Designing a minibinder against a YlbF family regulator

An arginine stood out on one helix of the target, a YlbF family regulator, offering both a positive charge and a long stem to pack against. The site around it spanned two helices and their connecting loop, mixing charged, polar and hydrophobic side chains.

Target sequence: MDIIELSRELGRKIQQEESYVALQEANKAVEADEALQALIGEFNLHKLQLNEKLTAAERDEEAIKELNTKMRTLYADIMANDSMIKLNEAKNTFDGIMQRVFAIVSNSANGEDPNTTDYHACTGSCSTCGGCH

Starting 85-residue minibinder: SLKRALERLLEEAKSMTADEAAEALRRYARRVEESPEASPQQKKKASALFDVRLEDIEEASGEPEAARKELVLTSIPIALIVLFN

The two are predicted to dock like this:
């Protein structure tokens, strides 16, 4: 099996990960959660209004403060939503797995031992992390 | 990059006091203002946003540490969305 076929096998295994499946299900739940979608819609409306105020010729500081406060409250409500919590948990788990997969492949391509290399956190030295992945 | 620096600040601020996080945000605001990477439009938006946000944080100086910390931590994601999206 050549390197391209191994990469396709890896892709199939990634889609079999429990966290991948959970992420797909969580995305569907977010799309179906009408209360959450209403919060997101309201947040996006205030985002457009804030961008308008931030680029205006005259700075309306009270409007910027009010919009910022409303968006902060909405952001907290969105992040506390159960569908959103499940999405973020699945995303964090899946991203962690993918971070390790990419690190092993990238580190091996840079000469590290594939049998022992793994992800290591960037500790302020980008040269050891291959660009602070 | 300016975006990655703000993302890093969001993570680092979790382990800071509210005063430390506010000072780090003030340093970030100066970095944007002085950066050749930032467009004039980004500098205008950042100036408007951070002047108001830092004032809000200073006005909260008499509130409990947990409330002040929440103000900073929820403010940074809004800044990320507004400045880089």
């Amino acid at each position: 099996m050549d390197i391209i076929e191994l990469s396709r096998e890896l892709g199939r295994k990634i889609q079999q990960e429990e966290s991948y499946v959970a992420l797909q299900e969580a995305n569907k739940a977010v799309e179906a959660d009408e209360a959450l979608q209403a919060l997101i819609g309201e947040f996006n409306l205030h985002k457009l209004q804030l961008n308008e105020k931030l680029t205006a010729a005259e700075r309306d500081e009270e409007a910027i403060k009010e919009l910022n406060t409303k968006m902060r409250t909405l952001y907290a409500d969105i992040m506390a939503n159960d569908s959103m919590i499940k999405l973020n948990e699945a995303k964090n788990t899946f991203d962690g797995i993918m971070q390790r997969v990419f690190a092993i492949v990238s580190n091996s391509a840079n000469g590290e031992d594939p049998n022992t290399t793994d992800y290591h956190a960037c500790t302020g030295s980008c040269s050891t992390c291959g660009g602070c992945h | 990059s300016l975006k990655r620096a703000l993302e890093r600040l969001l993570e680092e601020a979790k382990s800071m006091t509210a005063d430390e996080a506010a000072e780090a945000l003030r340093r970030y605001a100066r970095r944007v203002e002085e950066s050749p990477e930032a467009s004039p439009q980004q500098k205008k938006k950042a100036s408007a946003l951070f002047d108001v946000r830092l004032e809000d944080i200073e006005e909260a100086s008499g509130e409990p540490e947990a409330a002040r910390k929440e103000l900073v931590l929820t403010s940074i994601p809004i800044a990320l969305i507004v400045l880089f999206n």

All structures and outcomes came from computed predictions of the interface, and none was checked by experiment. Substitutions and positions always refer to the binder, which met the target with its third and fourth helices.

1. The first variant combined S to A at position 47 with S to W at position 75. In helix 3, S47 had hydrogen-bonded to target R59, and in helix 4, S75 had grazed target R72. The variant scored far below the starting design. It could not be placed reliably on the target, so no contacts explained the drop.

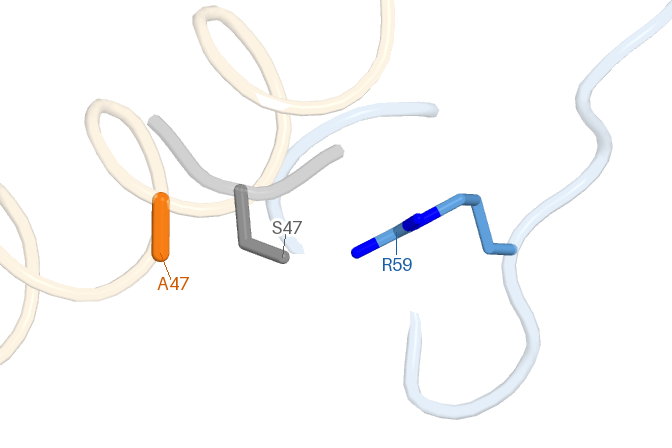
S to A at position 47 near target R59, with the old side chain gray, the new one orange and target residues blue. Here and below, any dashes link polar atoms that lie close in one sampled model; the text counts only contacts that most of the models share.

2. T to E at position 74 replaced a helix 4 threonine that had rested against target R72. Predicted affinity rose, and this variant became the running best. Binder E74 kept that packing and hydrogen-bonded to target T69, while binder V82 gained contact with target L50 and binder E59 lost its salt bridge to target K65. A longer, acidic side chain probably suited this polar, positively charged patch.

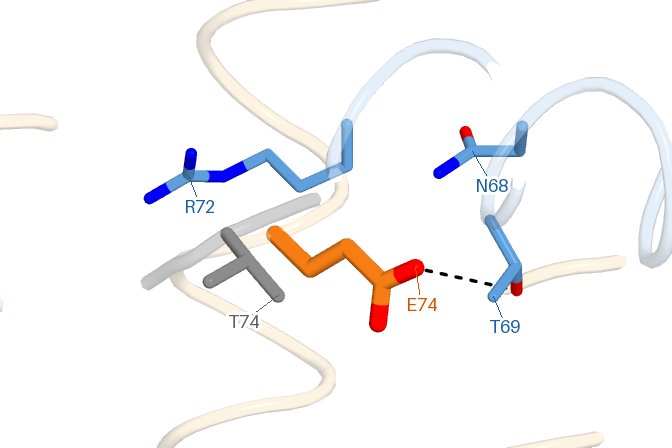
T to E at position 74 near target N68, T69 and R72, with the old binder overlaid on the new pose.

3. L to I at position 49 came with N to Q at position 85. L49 had packed against target L54, and the terminal N85 had brushed target K47. The pair ranked lower than the running best. I49 only skimmed target L54 and N68, while Q85 remained peripheral. Isoleucine branches nearer the backbone than leucine, which may have loosened the hydrophobic fit.

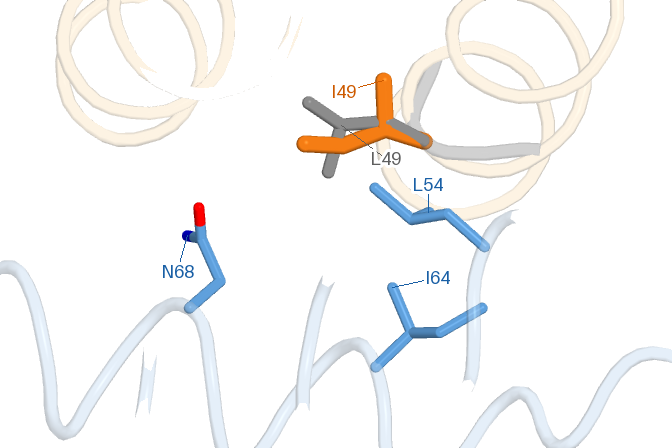
L to I at position 49, with target L54, I64 and N68.

4. K to N at position 44 accompanied I to V at position 78. K44 had lain against target T55 and hydrogen-bonded to its backbone, and I78 had contacted target N68, M71 and R72. This variant came out behind in the prediction. N44 merely grazed target L54, and V78 lost target R72, though binder E74 gained a salt bridge there. Either shortened side chain could have been responsible.

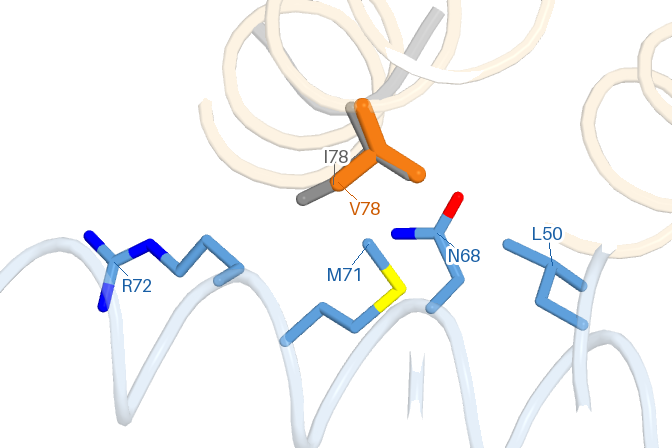
I to V at position 78, with target L50, N68, M71 and R72.

5. K to R at position 45 changed a helix 3 lysine that had hydrogen-bonded to target N51 and leaned on target L54 and T55. Predicted affinity fell sharply. R45 kept the packing but lost the hydrogen bond, and a new salt bridge from binder E70 to target R72 did not compensate. With charge unchanged, the missing bond to target N51 was a plausible cause.

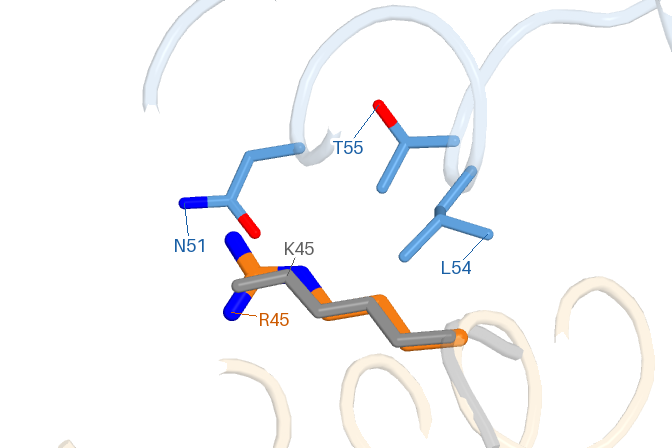
K to R at position 45, with target N51, L54 and T55.

6. A to E at position 48 was paired with E to Q at position 74. A48 had nestled against target L54 and R59, while E74 had bonded to target T69 and touched target R72. The variant ranked far lower, and no dependable pose emerged. Crowding at position 48 or the loss of charge at position 74 might have mattered.

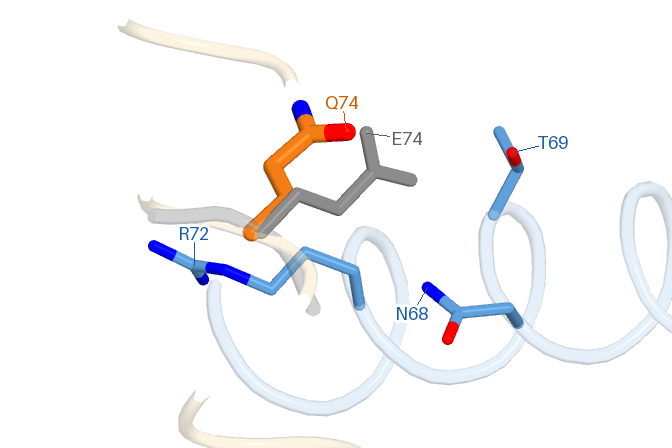
E to Q at position 74 near target N68, T69 and R72, with the variant overlaid on the earlier pose.

7. This variant carried D to E at position 56, E to Y at position 74 and S to L at position 75. D56 had rested on target K65, E74 had engaged target T69 and R72, and S75 had brushed target N68. It scored far below the running best. Y74 lay across target R72, Y75 and A76 without the hydrogen bond, E56 scarcely reached target K65, and L75 found no stable partner. Binder V82 also lost target L50 and L54. The aromatic packing apparently could not repay these losses.

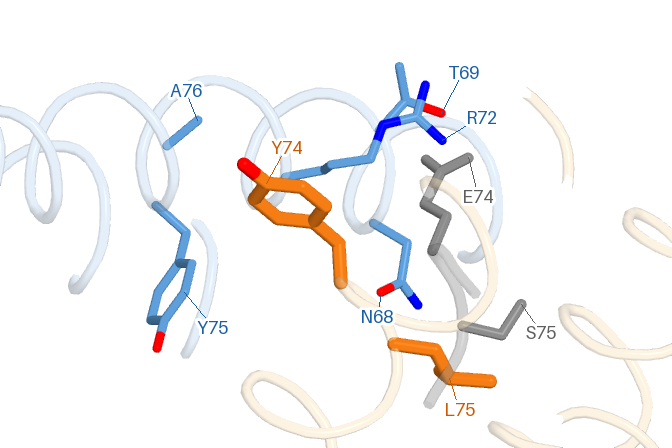
E to Y at position 74 and S to L at position 75, with target N68, T69, R72, Y75 and A76.

8. P to V at position 77 joined I to V at position 78 in helix 4. P77 had lightly touched target R72, and I78 had packed against target N68, M71 and R72. Predicted affinity was essentially unchanged, and neither substitution was kept. V77 reached target Y75 while V78 gave up target R72, so a gain and a loss may have cancelled.

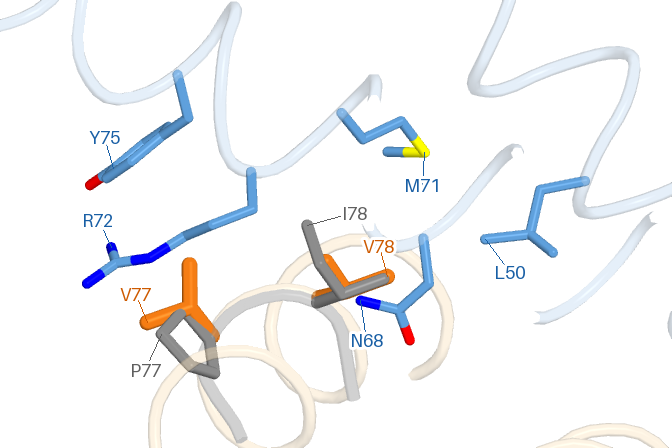
P to V at position 77 and I to V at position 78, with target L50, N68, M71, R72 and Y75.

9. D to F at position 56, E to S at position 59 and E to N at position 74 came together. D56 had contacted target K65, E59 had grazed it, and E74 had engaged target T69 and R72. The variant came out far behind in the prediction, with its placement unresolved. Removing acids that faced a lysine and an arginine plausibly weakened the modelled attraction, though no single substitution could be blamed.

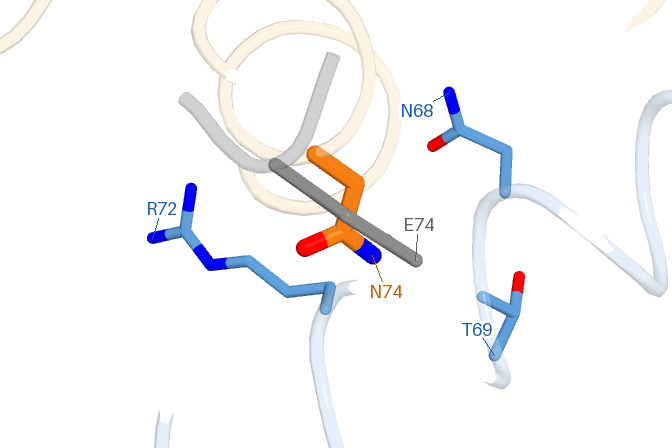
E to N at position 74, with target N68, T69 and R72.

10. E to R at position 55 reversed a helix 3 charge that had sat near the likewise negative target E61. The variant scored about level with the running best and was set aside. R55 formed a salt bridge with target E61, so the contacts did not explain the tie. Water competes for exposed charges, which may have limited the benefit.

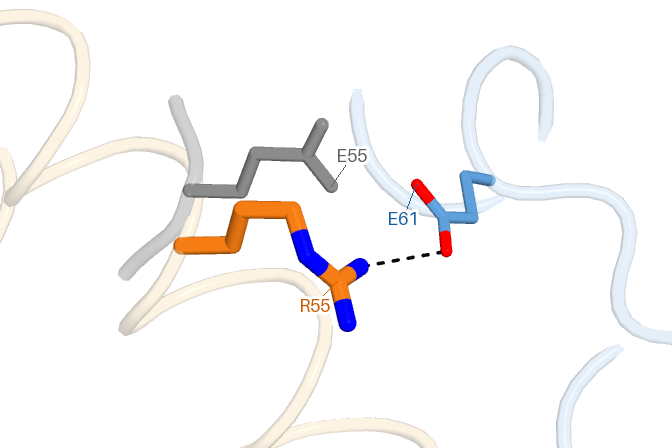
E to R at position 55, with target E61.

11. Helix 3 received D to Q at position 51, R to L at position 53 and D to E at position 56. D51 had formed a salt bridge with target R59, R53 had leaned on target N68, and D56 on target K65. The variant ranked higher and became the running best. In a shifted pose, Q51 hydrogen-bonded to target R59 and E61, L53 had no lasting contact, and E56 added a salt bridge to target R72. Binder E59 regained its bridge to target K65, while binder E74 lost target T69. Longer polar side chains and less positive charge near a basic patch may both have helped.

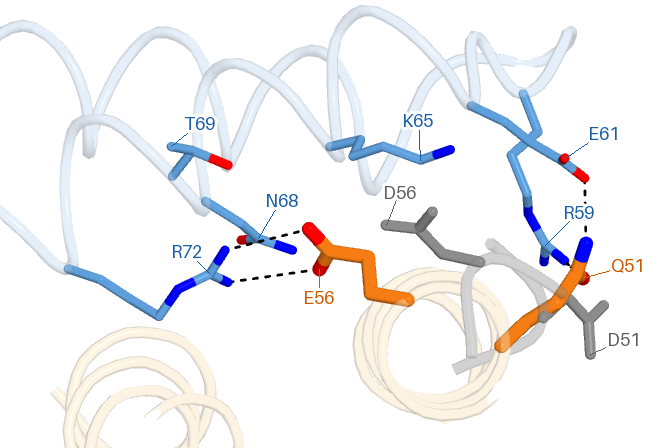
D to Q at position 51 and D to E at position 56, with target R59, E61, K65, N68, T69 and R72.

12. L to R at position 49 was combined with I to Q at position 81. L49 had contacted target L54, and I81 had sat against target F43, K47 and Y75. Predicted affinity fell steeply. R49 kept its packing and hydrogen-bonded to target N68, while Q81 bonded to target K47 but lost target Y75. Binder S47 also lost its bond to target R59. The new hydrogen bonds probably did not offset placing polar groups against hydrophobic surfaces.

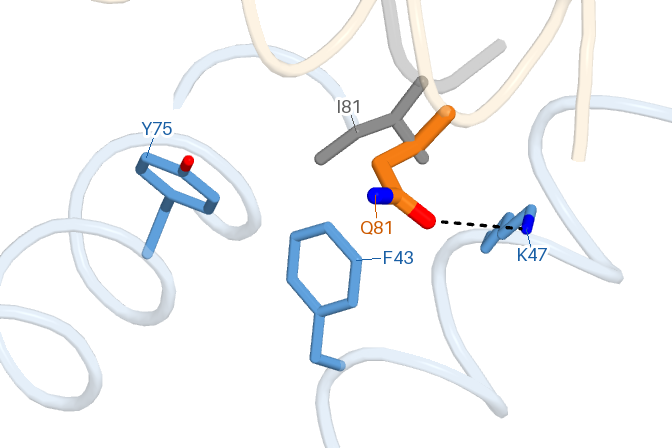
I to Q at position 81, with target F43, K47 and Y75.

13. L to M at position 53 came with P to A at position 77. L53 had lacked a consistent partner, and P77 had rested on target Y75. The pair came out ahead in the prediction and became the running best. M53 reached target N68, A77 kept target Y75, and binder E56 gained hydrogen bonds to target N68 and T69. Binder K44 moved its backbone contact from target T55 to A56. Methionine's reach or alanine's better fit in a helix could have explained the gain.

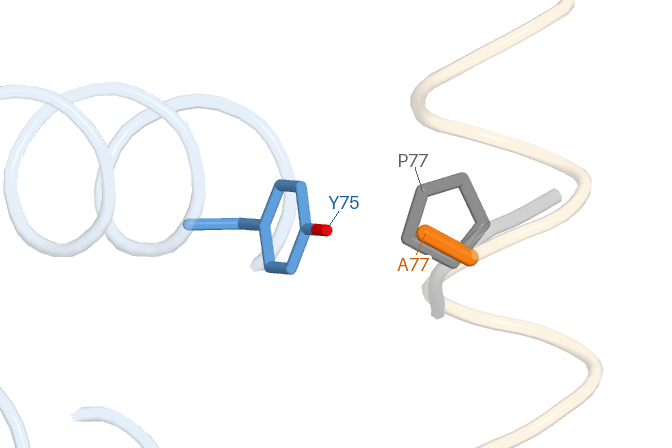
P to A at position 77, with target Y75.

14. K to R at position 45 returned alongside S to Y at position 75. K45 had bonded to target N51 and touched target L54, and S75 had skimmed target R72. The variant ranked about even and was not retained. This time R45 kept the bond to target N51, consistent with that bond mattering more than which basic residue supplied it. Binder Y75 packed against target N68 and R72, perhaps offset by binder E56 losing target T69 and R72.

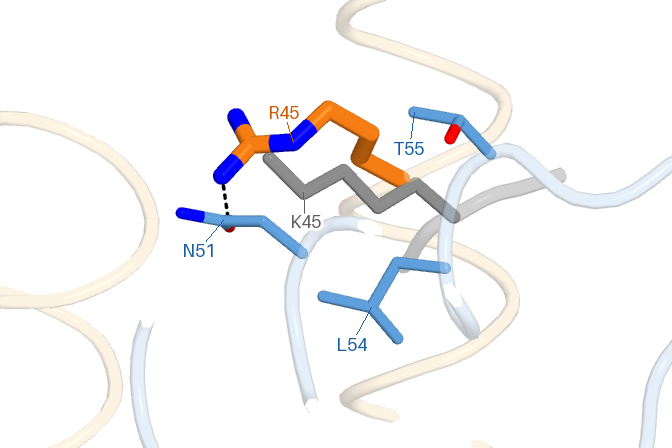
K to R at position 45, beside target N51, L54 and T55.

15. This variant made Q to K at position 51, E to K at position 70 and S to M at position 75. Q51 had bonded to target R59 and E61, E70 had no regular partner, and S75 had grazed target R72. Predicted affinity held roughly steady, leaving the running best in place. K51 formed a salt bridge with target E61, K70 brushed target A76, and M75 lay against target R72. Binder M53 lost target N68, so the variant seemed to trade comparable contacts.

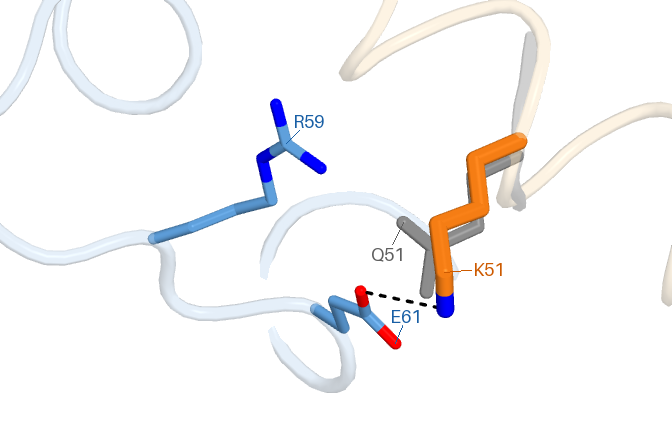
Q to K at position 51, with target R59 and E61.

16. A to Y at position 48 accompanied I to Q at position 78. A48 had touched target R59, and I78 had sat among target F43, M71, R72 and Y75. The variant scored far below the running best. Y48 spread over target L54, R59 and I64, while Q78 hydrogen-bonded to target N68 and the backbone of target R72 but lost both aromatic partners. Lost hydrophobic packing, extra bulk at position 48, or both were likely causes.

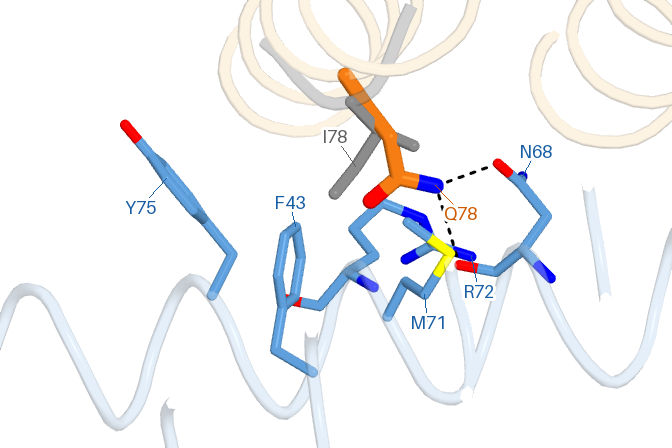
I to Q at position 78, with target F43, N68, M71, R72 and Y75.

Variant 13 was the best overall, ranking far higher than the start with a confidently predicted interface. It carried D to Q at position 51, R to M at position 53, D to E at position 56, T to E at position 74 and P to A at position 77.

Final sequence: SLKRALERLLEEAKSMTADEAAEALRRYARRVEESPEASPQQKKKASALFQVMLEEIEEASGEPEAARKELVLESIAIALIVLFN

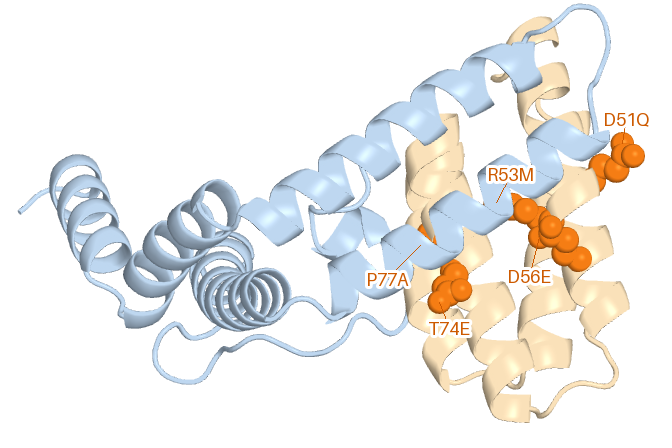
The final complex, with the target pale blue, the binder pale orange and side chains that differ from the start as orange spheres.

The predictions favored acidic binder residues facing target K65 and R72, namely glutamates at positions 56, 59 and 74, though only the benefit at position 74 was isolated. They also favored hydrophobic packing, with binder I78 and I81 against target F43 and Y75, binder A77 against target Y75, binder V82 against target L50, and binder L49 against target L54. Along helix 3, the preferred design had a hydrogen-bond donor at position 45 reaching target N51, a long polar side chain at position 51 reaching target E61, and methionine at position 53 against target N68.

The predictions disfavored variants that removed the acid at position 74, put glutamine at position 78 or 81, enlarged binder A48, replaced binder L49 or shortened binder K44, although each of those substitutions came with others. An added salt bridge or hydrogen bond did not by itself ensure higher predicted affinity, least of all when it displaced hydrophobic packing.